User: I have a nanobody and its target, a peptidase A2 domain-containing protein from the TACK group.

Target: MERRAVMKPEQAVADVELGYGSRVVKVKALVDTGASRSVMSRRLADQLKALTPLKKPYELRTADKGGGLRIIGFCNVDVTFQGVEVPGGARFEVAENLRDDIDLIIGRPEIDAWDIVFTPEGPKPRRVPIEFEII

Starting nanobody: QVQLVESGGGLVQPGGSLRLSCAASGSISSFFSIGWYRQAPGEQRESVASMQTEDRISYADSVKGRFTISRDNAKNTVALQMNSLKPEDTAVYYCHARVYEGSIFEDYWGQGTQVTVSS

The two are predicted to dock like this:
């Protein structure tokens, strides 16, 4: 049985549109294969007015940081990732202490579920819809 | 390598207006964020306005309601409309971009443009 080498995490920036009710917000997301969970900032959850608070917040540990993220709730939102609608949307955990310059991290669960691949042009869903015009 | 070039600075009386412009060599729609910082002599450089997307704009409290950041993707420029200028707005204004490249965030700065608000 061959031992796999430890792979370096990949990170890239993506354009994401989030929707809740009639509210739509466009953000830049960090797509990070080293993140075990996808998380949203409190500020973004408040702008969407989509926060469902937890009665008891908990700490979500980060893989490469000395601290953790304090999870205070979650959001169920419509998602358009790099211009492609995600069927059924997504559920994001909301962190109180996400870095000020990051509002959204897309981690392994969504990378796997959305079949995201990292290309020189950025992260993309592998199953790109066929929309070429036949001339 | 992103290059940023500011223009539109100058001398203006209190209550006046100026419009700063920043031209970028890379496509600003691909940047993580673009915006404006300012620095008065002897002070630290402070964020004035920052735009990640049209829906993610932040302003320093001291300029809210008076300054407006906007961008023109076709012209590849970002602008700062500064109204109701006060003497305390006197500073060198820098265009700033944060760009993700080579698996890291890079920060790029313009050379700065002087804004002086004085009678």
């Amino acid at each position: 049985m061959e031992r796999r080498a430890v792979m370096k995490p990949e990170q890239a920036v993506a354009d994401v549109e989030l929707g809740y009710g009639s509210r739509v917000v466009k953000v830049k997301a960090l797509v990070d294969t080293g993140a075990s969970r996808s998380v949203m900032s409190r500020r973004l959850a408040d702008q969407l007015k989509a926060l469902t608070p937890l009665k008891k917040p908990y700490e979500l540990r980060t893989a490469d940081k000395g601290g953790g993220l304090r999870i205070i709730g979650f959001c169920n939102v419509d998602v358009t990732f790099q211009g492609v609608e995600v069927p059924g949307g997504a559920r994001f955990e909301v962190a109180e202490n996400l870095r000020d310059d990051i509002d959204l991290i897309i981690g392994r669960p969504e990378i796997d579920a959305w079949d995201i691949v990292f290309t020189p042009e950025g992260p993309k869903p592998r199953r790109v819809p066929i929309e070429f015009e036949i001339i | 390598q992103v290059q940023l070039v500011e223009s539109g600075g100058g001398l203006v009386q209190p209550g006046g207006s100026l419009r700063l412009s920043c031209a970028a060599s890379g496509s600003i729609s691909s940047f993580f964020s673009i915006g404006w910082y300012r620095q008065a002599p002897g002070e630290q450089r402070e964020s004035v306005a920052s735009m990640q997307t049209e829906d993610r704009i932040s302003y320093a409290d001291s300029v809210k309601g008076r300054f407006t950041i906007s961008r023109d993707n076709a012209k590849n420029t970002v602008a700062l409309q500064m109204n109701s200028l006060k003497p305390e707005d006197t500073a060198v204004y820098y265009c700033h971009a944060r760009v993700y490249e080579g698996s890291i965030f890079e920060d790029y700065w313009g050379q700065g443009t002087q804004v002086t608000v004085s009678s």

How does it sit?

Expert: All structures and binding outcomes here come from computation, not from measurement. Numbering runs sequentially along each chain, without an antibody scheme.

The nanobody lies against the target's strands and a neighboring helix and loop. In CDR1, S29 hydrogen-bonds through its backbone to target K28, with F32 packed nearby. In CDR2, Q52, T53 and D55 hydrogen-bond to the target backbone at K26 and K28, while R56 pairs with target D103. In CDR3, R98 forms a salt bridge with target D101, Y100 lies against target Q11 to V13, and F105 rests on target I102.

User: What does F32S do?

Expert: F32 packs against target V13, K28, D101 and I102. With serine, predicted binding is much weaker, and the mutant has no reliable pose. A small polar side chain probably cannot cover this partly hydrophobic patch.

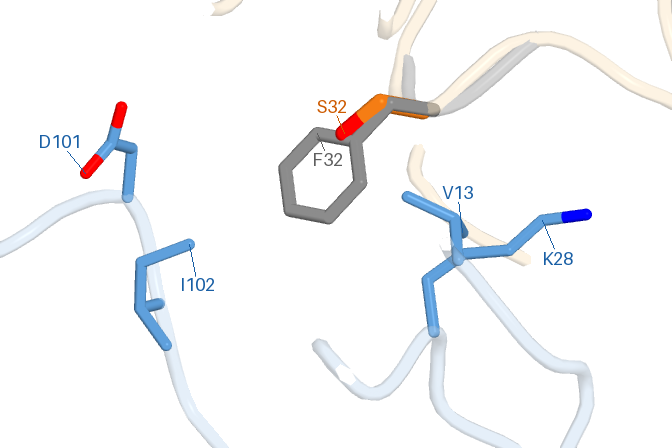
F32S overlaid on the earlier pose by target V13, K28, D101 and I102, with the old side chain gray, the new one orange and target residues blue. Each close-up shows one of several predicted models, with close polar atoms joined by dashes; the discussion ignores those that don't recur across predictions.

User: And D55N?

Expert: D55 touches target V25, hydrogen-bonds to the backbone of target K26, and uses its own backbone to bond to target Q47. The mutation is a predicted loss, with the placement left uncertain. Asparagine is similar in size, so aspartate's charge or its two acceptor oxygens may matter.

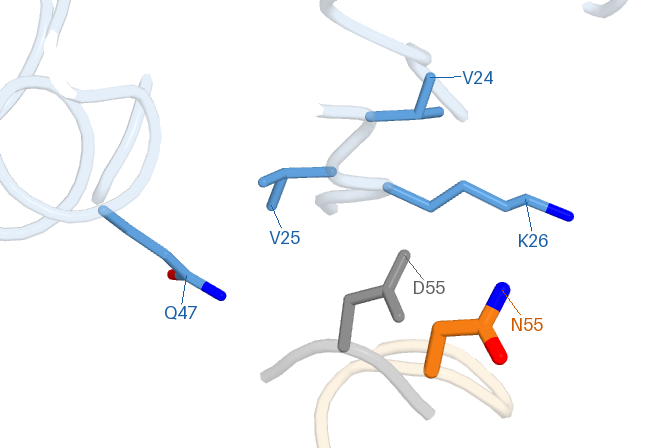
D55N beside target V25, K26 and Q47.

User: What about Y100T in CDR3?

Expert: Y100 lies on target Q11, A12, V13 and L30. Predicted binding is weaker, and no dependable pose emerges. Threonine is probably too short to replace the ring's broad face.

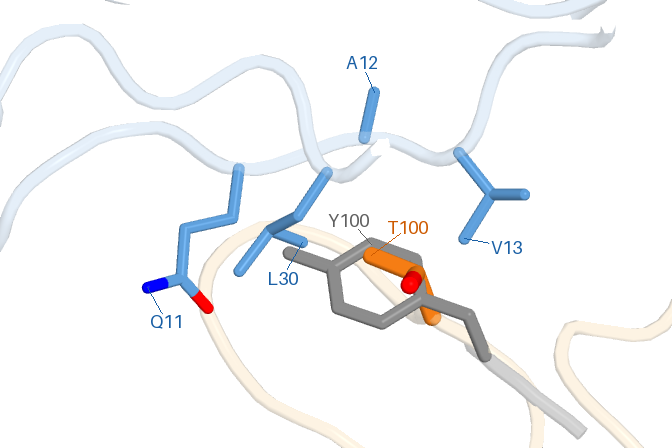
Y100T with target Q11, A12, V13 and L30.

User: And Y100F?

Expert: This removes just the hydroxyl from the ring on those same four residues. It brings a large predicted gain and becomes the best design so far. F100 keeps target Q11, A12 and V13, though not L30. No new contact at this position explains the gain, but the hydroxyl may have been costly to bury on a mostly nonpolar surface.

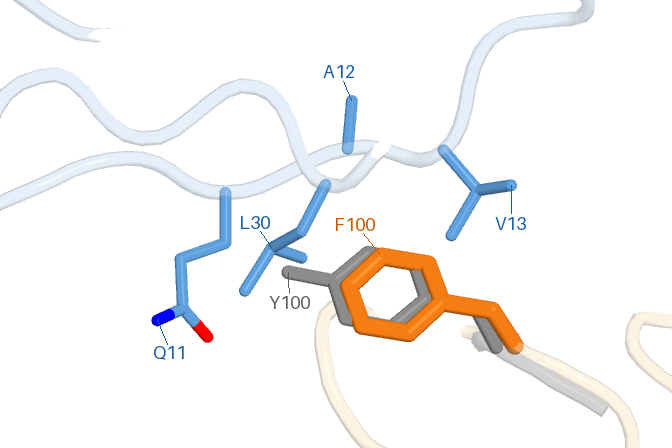
Y100F with target Q11, A12, V13 and L30.

User: With that carried forward, what does F100S do?

Expert: F100 covers target Q11 to V13. Serine gives weaker predicted binding than the best design so far, and only grazes those residues. In CDR2, Q52 moves its hydrogen bond from the backbone of target K28 to that of D101, T53 gains packing on target K28, and R56 leaves target V25. As with threonine, the missing ring is the likely cause.

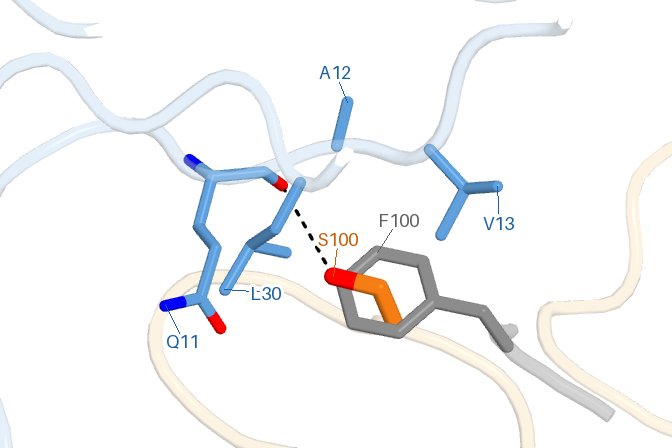
F100S near target Q11, A12, V13 and L30.

User: How does F31L fare?

Expert: F31 only brushes target K28. The result is a predicted loss. L31 makes a backbone hydrogen bond to K28, but S29 loses its own, and F105 comes off target V13. F100 regains target L30, and R98 is no longer close to target R99. F31 may help shape CDR1, though these mixed shifts give no clear explanation.

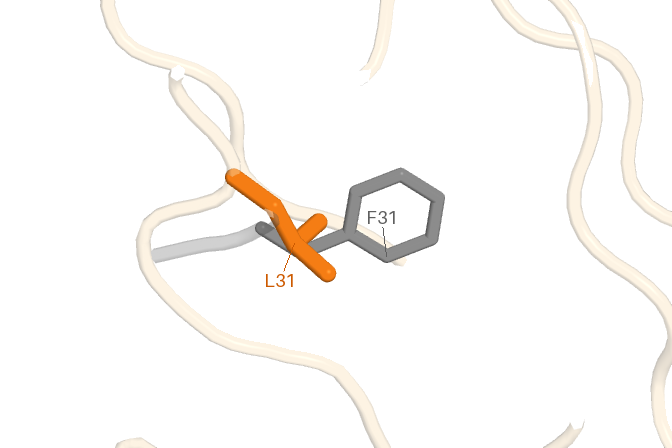
F31L, with no target residue close enough to be drawn.

User: What about F32T?

Expert: In the best design so far, F32 rests on target V13 and K28. Predicted binding is far weaker, with no trustworthy pose. Threonine has one more methyl than serine, but apparently still fills too little of the space.

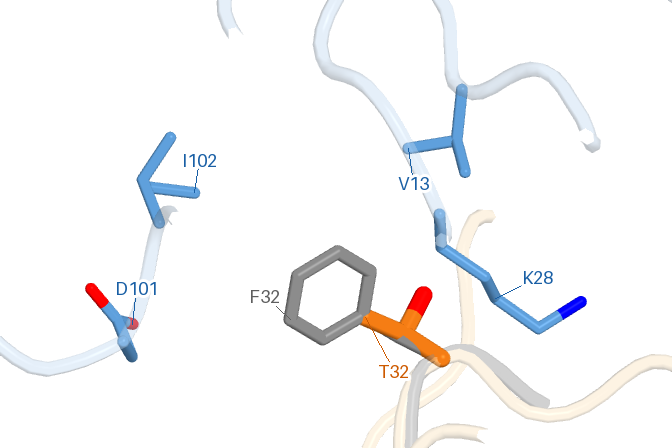
F32T overlaid on the earlier pose by target V13, K28, D101 and I102.

User: And D55E?

Expert: D55 still bonds to the backbone of target K26, beside V25 and Q47. Glutamate causes a large predicted loss and leaves the pose unresolved. Charge alone is therefore not enough: the extra methylene may carry the carboxylate past its partner.

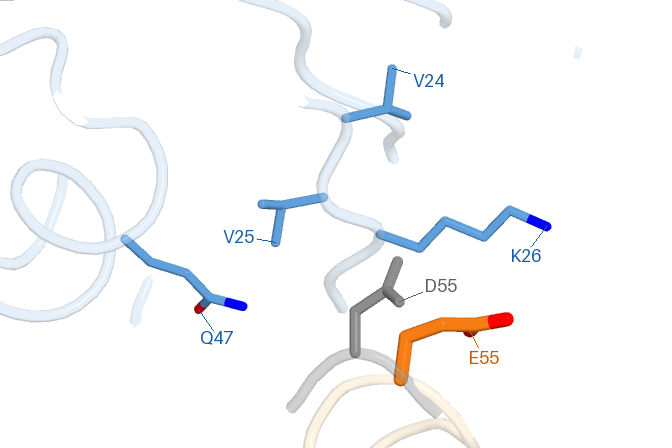
D55E beside target V25, K26 and Q47.

User: What happens next door with E54Y?

Expert: E54 has no consistent contact with the target. With tyrosine, predicted binding is much weaker and the nanobody has no settled placement. The contacts do not explain this. A bulky ring might disturb the CDR2 turn, or the negative charge might help from a distance.

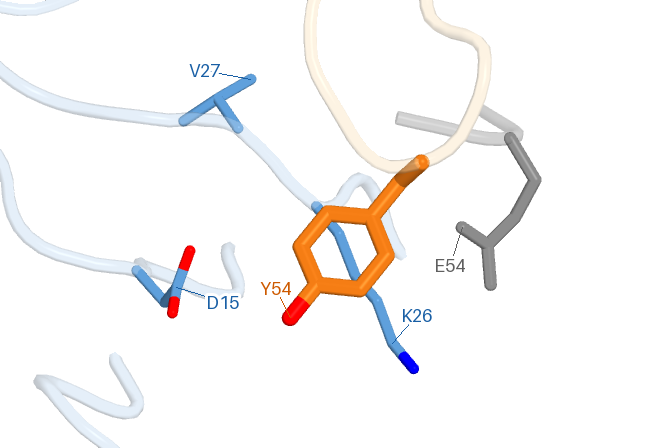
E54Y near target D15, K26 and V27.

User: And F32G?

Expert: This removes the whole side chain that lies on target V13 and K28. The predicted loss is large, and no reliable pose is found. Glycine presumably leaves a gap and may also loosen the loop.

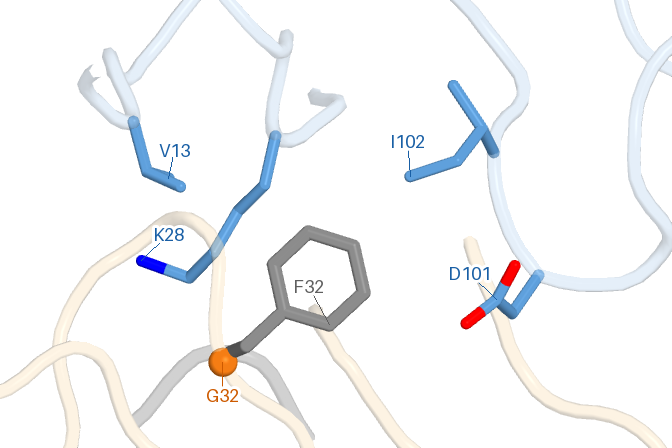
F32G overlaid on the earlier pose by target V13, K28, D101 and I102.

User: How about D55W?

Expert: Tryptophan replaces the small acid that meets target V25, K26 and Q47. Predicted binding is far weaker, without a dependable pose. The indole cannot accept a hydrogen bond as the carboxylate does, and probably crowds the site.

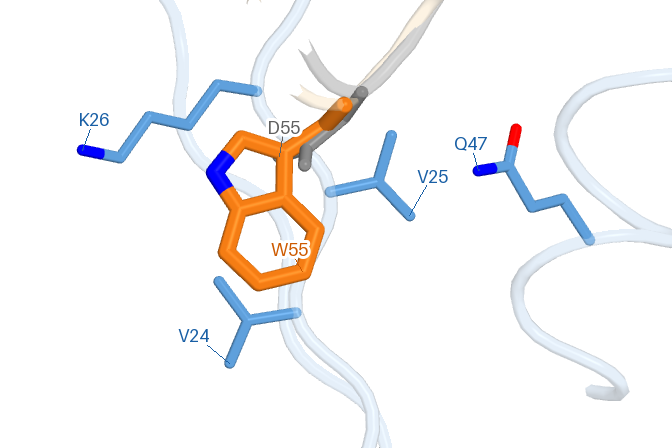
D55W beside target V25, K26 and Q47.

User: What does Q52D do?

Expert: Q52 packs against target K28 and hydrogen-bonds to its backbone. Aspartate brings a large predicted loss, with the placement uncertain. It is shorter, cannot donate a side-chain hydrogen bond, and may be repelled by target D101 and D103.

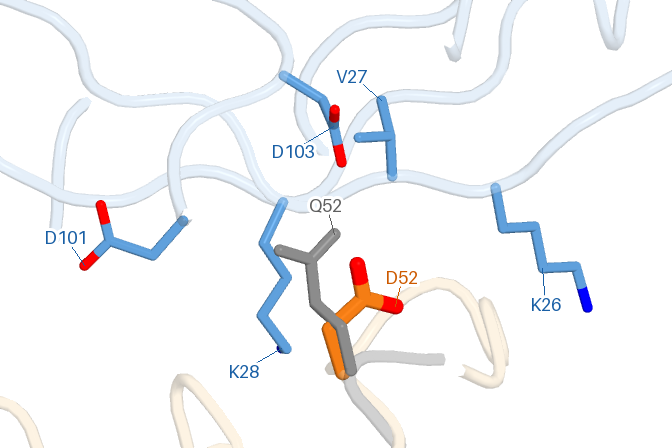
Q52D overlaid on the earlier pose by target K28, D101 and D103.

User: And F32R?

Expert: A long, charged side chain replaces the ring on target V13 and K28. Predicted binding is much weaker, and the pose is unresolved. Bulk alone seems insufficient, and a positive charge probably sits poorly between a valine and a lysine.

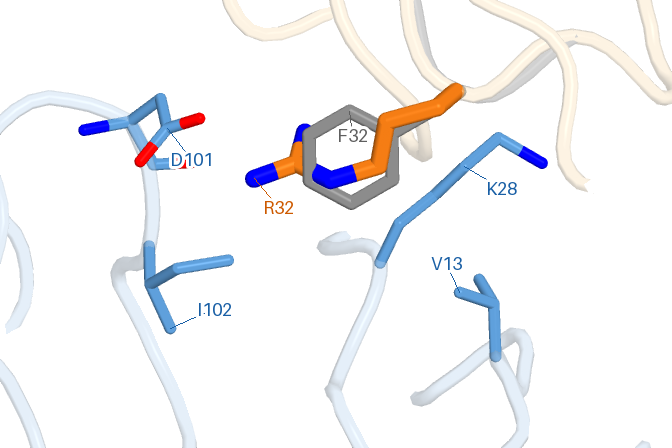
F32R overlaid on the earlier pose by target V13, K28, D101 and I102.

User: What about R56M?

Expert: In the best design so far, R56 touches target V25, hydrogen-bonds to Q47 and forms a salt bridge with D103, but also sits near the positive target R43. With methionine, predicted binding is much stronger, and this mutant becomes the best design so far.

M56 packs against target V25, V27, R43, L44 and D103. Two hydrogen bonds also appear, from the nanobody's Q52 to target D103 and from its S58 to target R43. A flexible, nonpolar side chain probably suits this pocket between strand and helix. Better packing, relief of repulsion and the new bonds seem to outweigh the lost salt bridge.

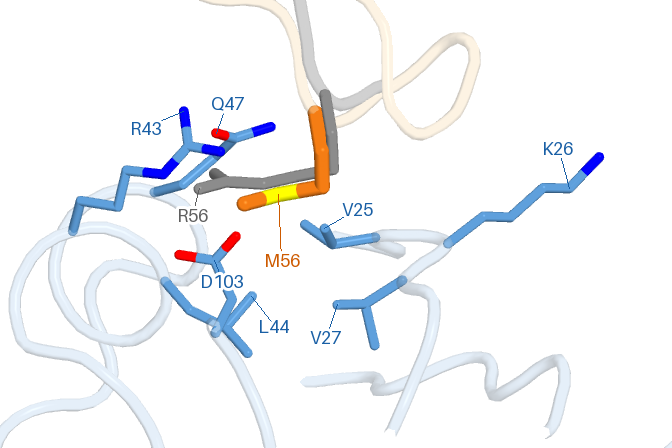
R56M among target V25, V27, R43, L44, Q47 and D103.

User: With both Y100F and R56M in place, what does F32L do?

Expert: Here F32 contacts target V13, K28, D101 and I102. Leucine gives a predicted loss. It keeps only K28, and the nanobody's F105 also loses target V13. Hydrophobicity alone seems inadequate without the ring's reach and flat shape.

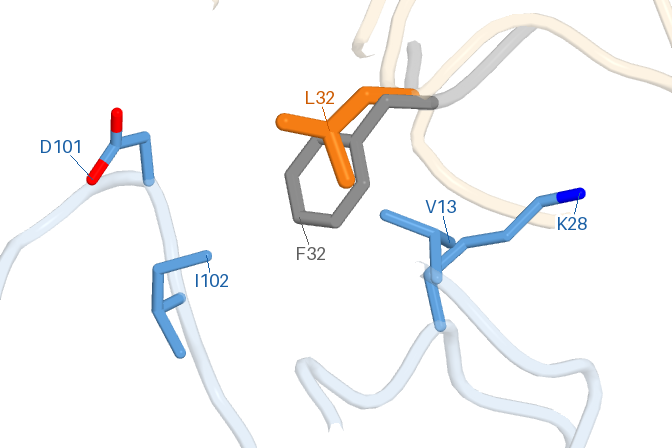
F32L with target V13, K28, D101 and I102.

User: And D55V?

Expert: D55 retains its contacts with target V25, K26 and Q47. Predicted binding is weaker with valine. V55 still touches V25 and makes the backbone bond to Q47, but the bond to K26 is gone. Together with the other replacements, this suggests that the site needs a carboxylate at aspartate's length.

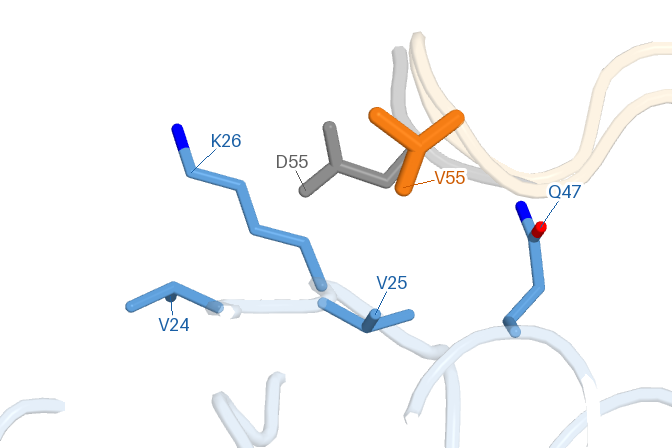
D55V beside target V25, K26 and Q47.

User: What does Q52D do in this background?

Expert: Q52 now hydrogen-bonds to target D103 as well as holding K28. The outcome is again a large predicted loss, with no reliable pose. Aspartate would face D103 with a like charge, which probably turns an attraction into a repulsion.

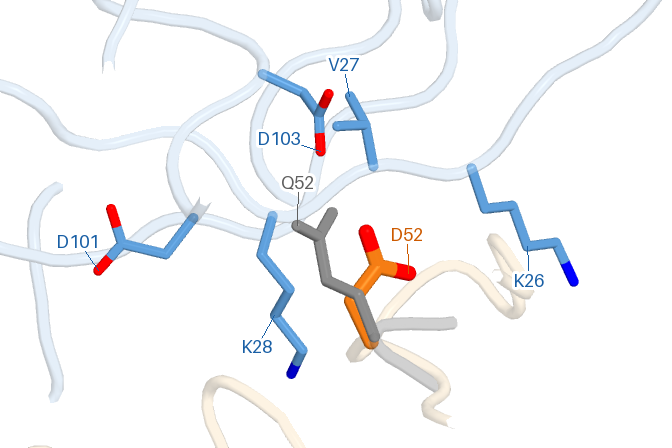
Q52D overlaid on the earlier pose by target K28, D101 and D103.

User: Which design is best overall?

Expert: The one carrying Y100F and R56M. Its predicted binding is far stronger than that of the starting design, and its interface is modelled with confidence.

Final nanobody: QVQLVESGGGLVQPGGSLRLSCAASGSISSFFSIGWYRQAPGEQRESVASMQTEDMISYADSVKGRFTISRDNAKNTVALQMNSLKPEDTAVYYCHARVFEGSIFEDYWGQGTQVTVSS

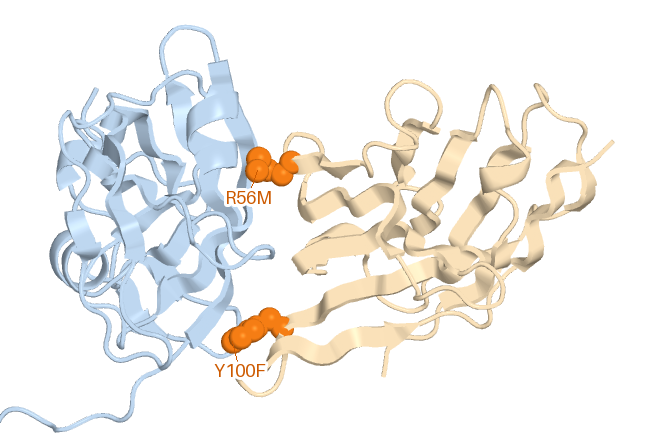
The final complex, with the target pale blue, the nanobody pale orange and the side chains of M56 and F100 as orange spheres.

User: So what does this target want from a binder?

Expert: The predictions favor nonpolar packing around a precise set of hydrogen bonds. On the nanobody, that means phenylalanine at 32 over target V13, K28 and I102, phenylalanine at 100 over target Q11 to V13, and methionine at 56 among target V25, V27 and L44.

For the polar contacts, they favor glutamine at 52, linking target K28 and D103, and aspartate at 55, bonding to the backbone of target K26. The nanobody's S29, T53, S58, R98 and F105 also contribute contacts, but no mutant tests them.

The predictions argue against smaller side chains at 32 or 100, arginine at 32 or 56, aspartate at 52, and even close substitutes at 55. They also favor keeping F31 and E54, although each was tested only once and neither makes much contact with the target.